# Mutating a minibinder against a cyanobacterial thermonuclease family protein

Target, a thermonuclease family protein from Cyanophyceae: MIAIALLDLLLMVQPVQASRVVKFYDGDNMTVIQGGIKTKVSLACIDAPELKQAFGQSARKSLKAMVGNSDFSLRVLAKDRFGRLVAEVFAHDLNVNKALIEKGLAHFYSSYKNGCEGYAEAERQAQIGRLGMWRNGTDIELPNQFRKTNY

Starting minibinder: MEPFSVDLIIPVSKNPMEVEFKGKRYRLTETKEKISEPWLKAKKENDKIYLYLYLGGKYFKGVPIQ

All structures and binding changes here were computed for each variant, not measured.

## Val6Ile/Ile10Thr/Phe60Tyr

Checked in silico, Val6Ile/Ile10Thr/Phe60Tyr looked like a major downgrade from the starting design. Binder Val6 and Ile10 had rested against the target's Val76, and Phe60 against its Ile37. Polar threonine may have suited that greasy surface poorly, but the mutant had no reliable pose to inspect. The starting design remained the current lead.

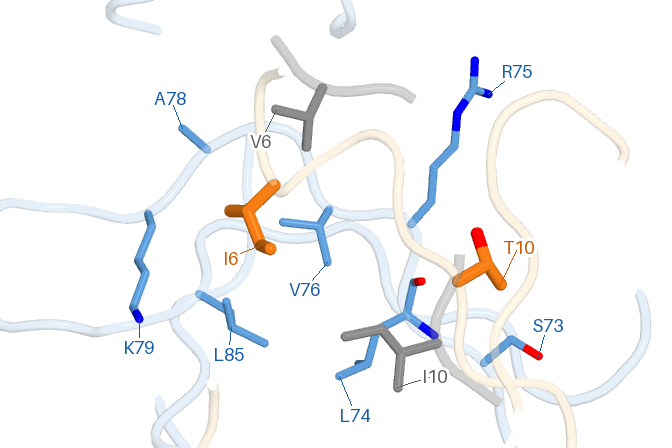
Val6Ile/Ile10Thr near target Leu74 and Val76, with old side chains gray, new ones orange and target residues blue. Only one of the repeated predictions is pictured each time, with dashes for its possible hydrogen bonds; the description keeps to bonds found in a majority of the models.

## Ile10Val/Lys58Glu

If Ile10Val/Lys58Glu was introduced, predicted binding weakened sharply, and the model could not place the binder with confidence. Valine shortened the side chain covering target Val76, while glutamate reversed the charge beside target Ile37. Either could have been responsible, and neither was kept.

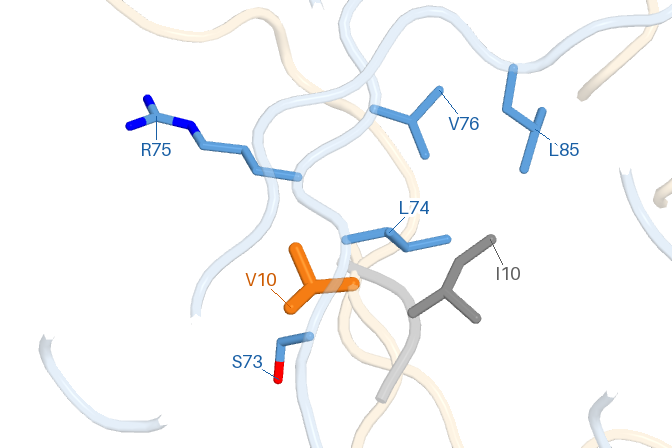
Ile10Val near target Leu74, Arg75 and Val76.

## Val12Glu/Leu55Gln

Val12Glu/Leu55Gln badly hurt predicted binding and was discarded. Binder Val12 had nestled against the target's Arg20, Phe72 and Leu74, and Leu55 against its Leu85. No dependable complex emerged, plausibly because burying polar groups on these largely nonpolar patches is costly.

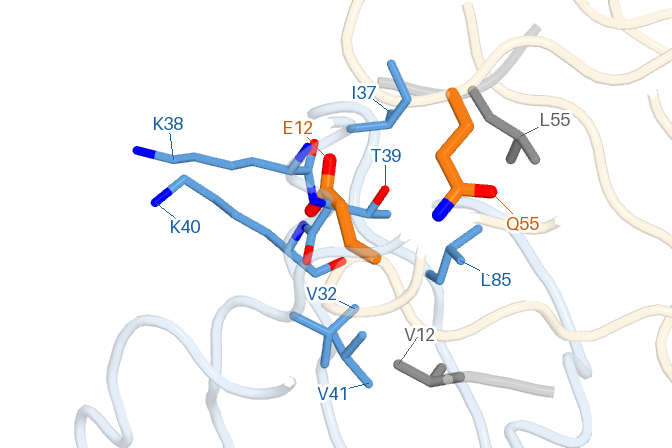
Val12Glu/Leu55Gln with target Val32, Ile37 and Leu85.

## Trp39Gly

When Trp39Gly was introduced, the modelled complex was far weaker and its geometry uncertain. The binder's loop tryptophan had spanned target Val76, Lys79 and Leu85. Glycine removes that broad surface and loosens the backbone, so this single mutation suggested that Trp39 was an anchor. It stayed.

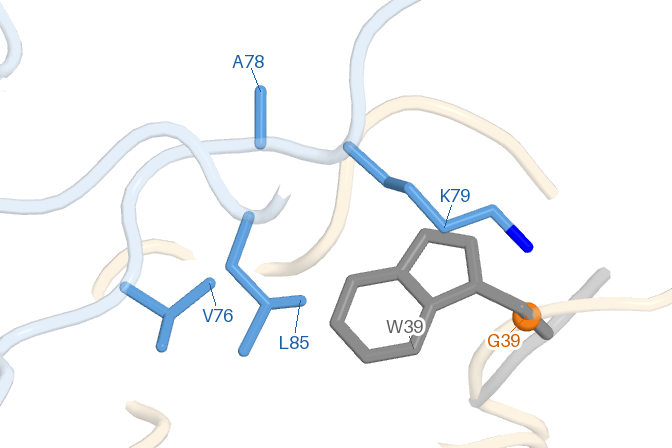
Trp39Gly beside target Val76, Lys79 and Leu85.

## Leu8Gln/Ile9Val/Ser13Asp

As a result of Leu8Gln/Ile9Val/Ser13Asp, much predicted affinity was lost, along with any trustworthy pose. Binder Leu8 had covered target Val76, Ile9 had only grazed the target, and Ser13 had lain against target Asp71. Lost hydrophobic contact or repulsion between aspartates could explain the drop. The current lead stood.

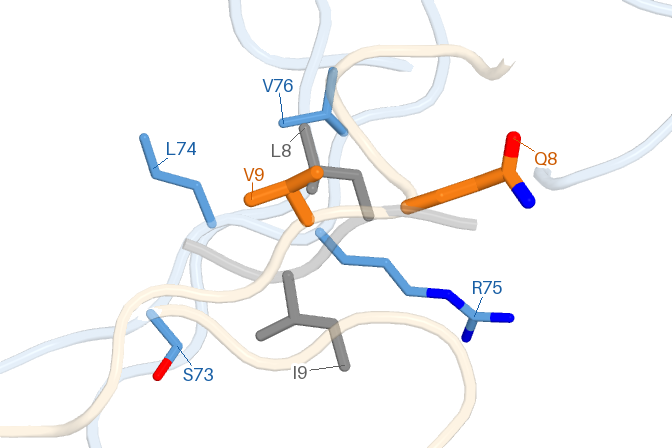
Leu8Gln/Ile9Val along target Ser73 to Val76.

## Tyr54Phe

With Tyr54Phe applied, binding was predicted to be maintained. The hydrogen bond from this binder strand position to target Lys79 involved backbone and survived, so the hydroxyl seemed dispensable. Binder Val6 lost its contact with target Val76, and the mutant was not adopted.

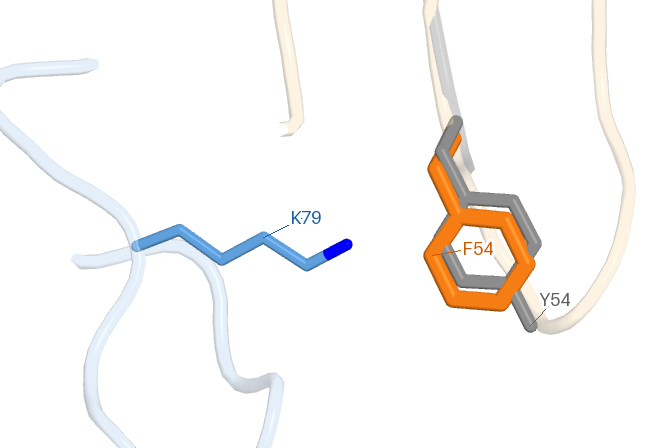
Tyr54Phe beside target Lys79.

## Lys14Asn

Checked in silico, Lys14Asn looked like an upgrade and became the current lead. The binder's loop lysine had only brushed the target, whereas asparagine hydrogen-bonded to target Arg20. A neutral partner may have suited that arginine better than another positive charge. Binder Ser5 and Val6 also gained contact with target Leu77.

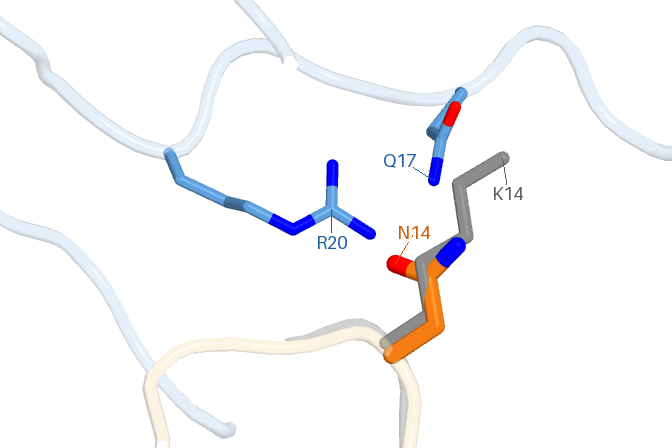
Lys14Asn near target Gln17 and Arg20.

## Val12Ile/Ser13Thr

Once Val12Ile/Ser13Thr was added, predicted binding improved, and both mutations were carried forward. The partners were unchanged: Ile12 met the target's Arg20, Phe72 and Leu74, while Thr13 touched its Asp71 and kept a backbone hydrogen bond to its Gln34. Each residue gained a carbon, perhaps filling the space more snugly, though neither was tested alone.

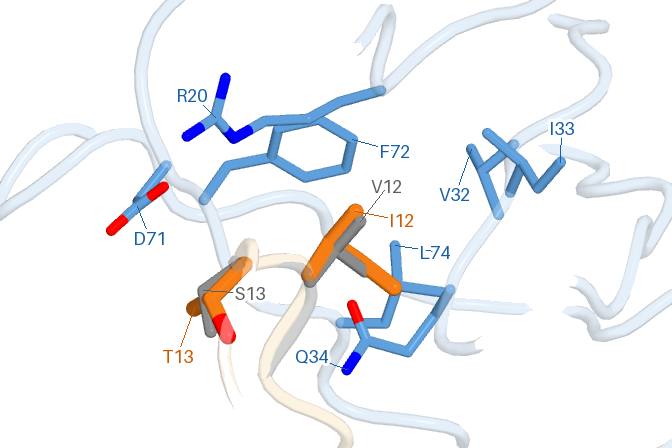
Val12Ile/Ser13Thr among target Arg20, Gln34, Asp71, Phe72 and Leu74.

## Phe4Leu/Asp7Pro/Asn14Lys

Phe4Leu/Asp7Pro/Asn14Lys helped predicted binding and became the current lead. Binder Phe4 had leaned on target Lys113, whereas Leu4 settled on target Val76 and Leu77, with a backbone hydrogen bond to the latter. Pro7 traded aspartate's salt bridge to target Arg75 for packing on Arg75 and Leu77. Residue 14 made only glancing contact before and after.

The binder's N-terminus also shifted. Glu2 and Pro3 left target residues 111 to 113, Glu2 paired its backbone with target Lys79, and Met1 reached target Tyr112. Farther along, binder Ile9 gained contact with target Arg75. Closer pairing with the target strand may have driven the gain, but no mutation could be credited individually.

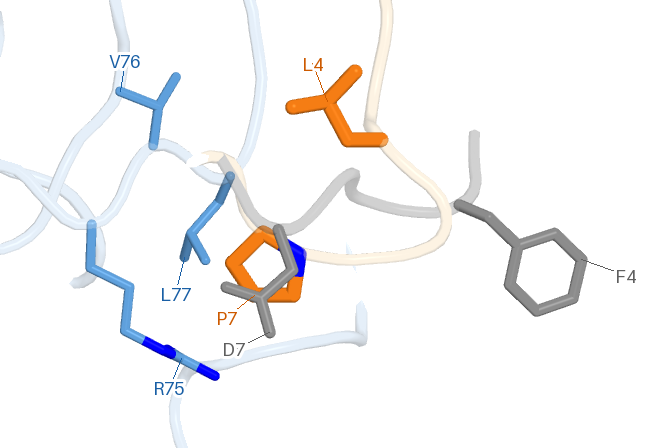
Phe4Leu/Asp7Pro along target Arg75, Val76 and Leu77.

## Pro3Ile/Met17Pro/Phe60Tyr

When Pro3Ile/Met17Pro/Phe60Tyr was introduced, the modelled complex was about as tight as before. Binder Ile3 reached target Tyr112, Pro17 exchanged target Gln34 for Gly35 while keeping Ile37, and Tyr60 stayed on Ile37. Binder Pro11 and Lys58 lost contacts, and Lys14 approached the like-charged target Arg20. Gains and losses may have cancelled, and the current lead was retained.

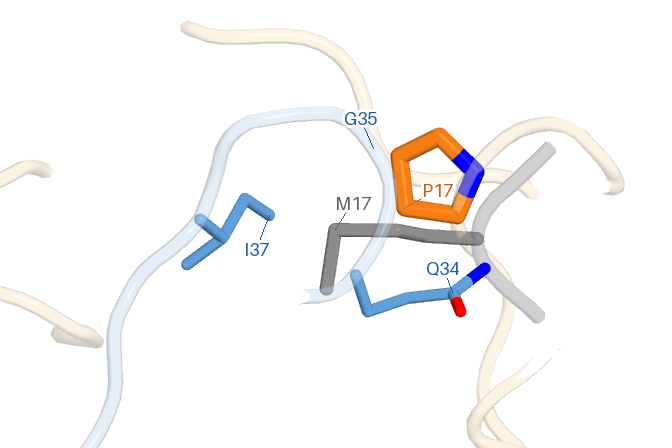
Met17Pro near target Gln34, Gly35 and Ile37.

## Ile10Arg/Trp39Tyr

As a result of Ile10Arg/Trp39Tyr, predicted affinity fell steeply, leaving no credible pose. Both original binder residues had covered target Val76. Arginine brought charge to that nonpolar spot and tyrosine offered a smaller ring, so either could have undermined it. Both were rejected.

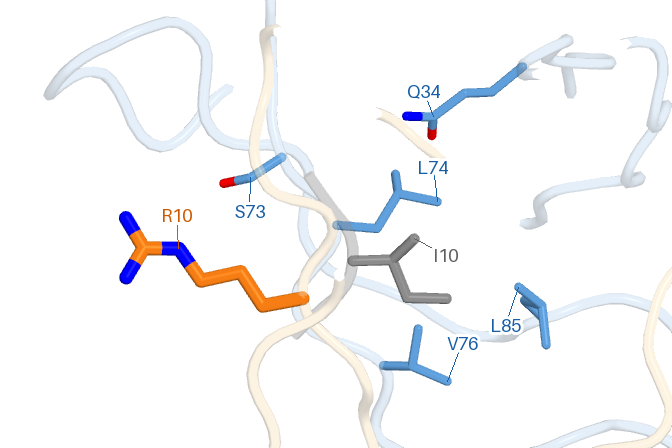
Ile10Arg near target Leu74, Val76 and Leu85.

## Lys14Asn

With Lys14Asn applied again, predicted binding held steady, so Lys14 stayed. This time asparagine merely skirted target Arg20 and formed no hydrogen bond. Its earlier benefit apparently depended on the surrounding sequence.

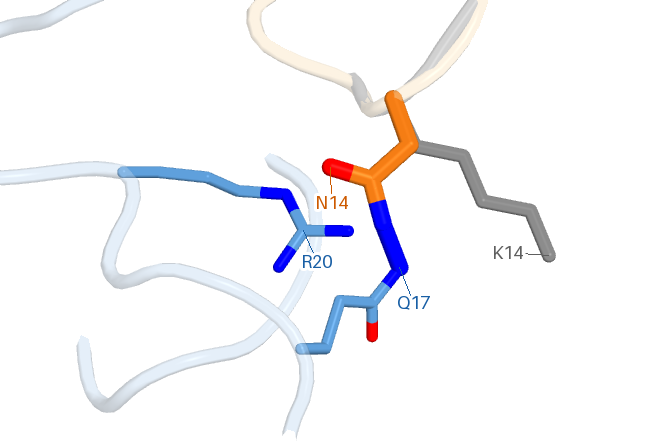
Lys14Asn with target Gln17 and Arg20.

## Pro3Tyr

Checked in silico, Pro3Tyr looked like a wash and was not kept. The binder's proline had hardly touched the target, while tyrosine lay against target Ala78 and Tyr112 and hydrogen-bonded to its Ser111. Why these additions brought no gain was unclear.

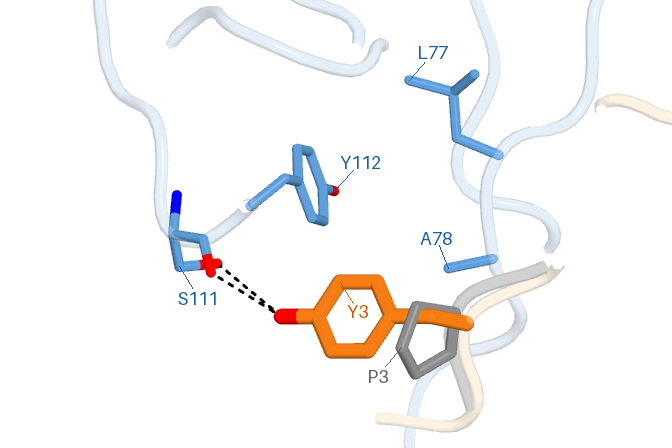
Pro3Tyr near target Ala78, Ser111 and Tyr112.

## Glu2Lys/Ile9Val

If Glu2Lys/Ile9Val was introduced, predicted binding stayed about the same. Binder residue 2 lost its backbone bond to target Lys79, the shorter Val9 no longer rested on target Arg75, and Leu4 slipped off target Val76. These contacts seemed expendable, but the current lead was unchanged.

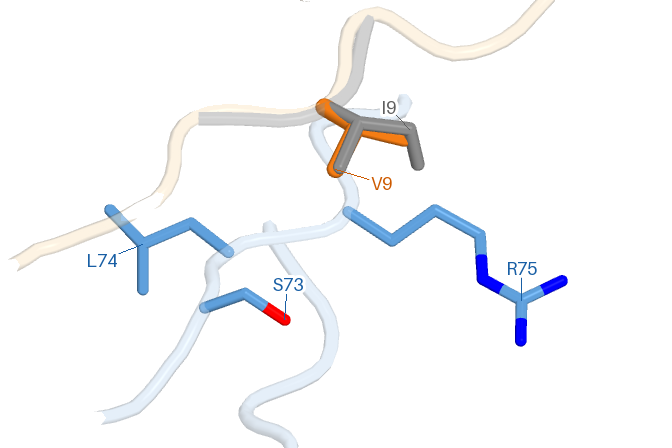
Ile9Val beside target Ser73, Leu74 and Arg75.

## Met1Lys/Pro3Trp/Leu4Phe

Met1Lys/Pro3Trp/Leu4Phe severely hurt predicted binding and was set aside. Binder Met1 had lain against target Ala78, Asp80 and Tyr112, and Leu4 against target Val76 and Leu77. Added charge and bulk may have dislodged this tail, although no reliable pose was available to show it.

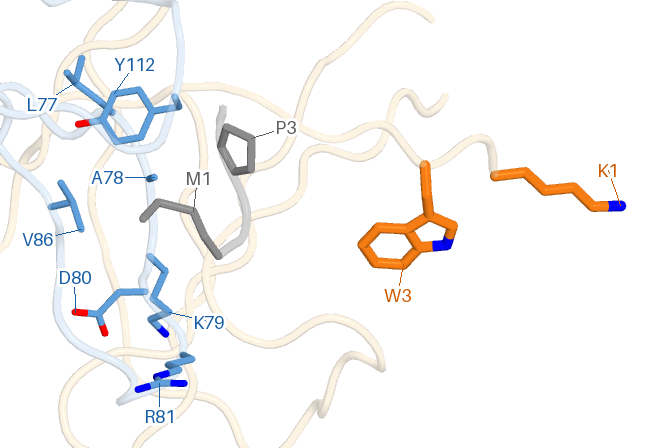
Met1Lys/Pro3Trp near target Ala78, Asp80 and Tyr112.

## Met1Arg/Ile10Gln

When Met1Arg/Ile10Gln was introduced, the predicted complex was much weaker, with no convincing arrangement. Hydrophobic binder residues facing target Tyr112 and Val76 had become charged and polar, respectively. Either loss could have mattered, and neither mutation was kept.

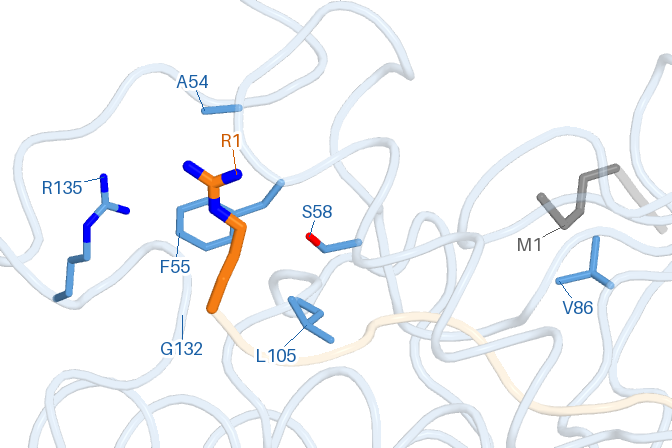
Met1Arg with target Phe55, Leu105 and Arg135.

## What the target wants

The best design carried Phe4Leu/Asp7Pro/Val12Ile/Ser13Thr. It had a confidently modelled interface and far better predicted binding than the start.

Final minibinder: MEPLSVPLIIPITKNPMEVEFKGKRYRLTETKEKISEPWLKAKKENDKIYLYLYLGGKYFKGVPIQ

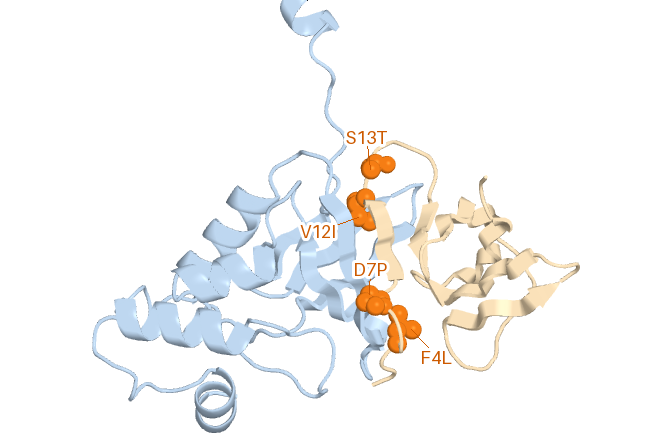
The final complex, with the target pale blue, the binder pale orange and changed side chains as orange spheres.

The predictions favored a binder that paired with an exposed target strand: binder residues 4, 8, 10 and 12 formed backbone hydrogen bonds with target Leu77, Val76, Leu74 and Phe72, respectively. Nonpolar side chains covered this seam, with Leu4 and Pro7 favored as a pair, as were Ile12 and the small, neutral Thr13. Binder Leu55 covered target Leu85, while Met17, Lys58 and Phe60 met target Ile37.

The clearest requirement was binder Trp39, with its large aromatic surface. Ile10 also looked worth preserving, since every mutant replacing it fared far worse, though always with other mutations present. Binder positions 2, 3, 9, 14 and 54 tolerated some variation.

The predictions argued against shrinking Trp39 and, less directly, against polar or charged replacements at binder positions 1, 8, 10, 12 and 55, or an acid facing target Asp71. Extra contacts alone did not ensure better predicted binding.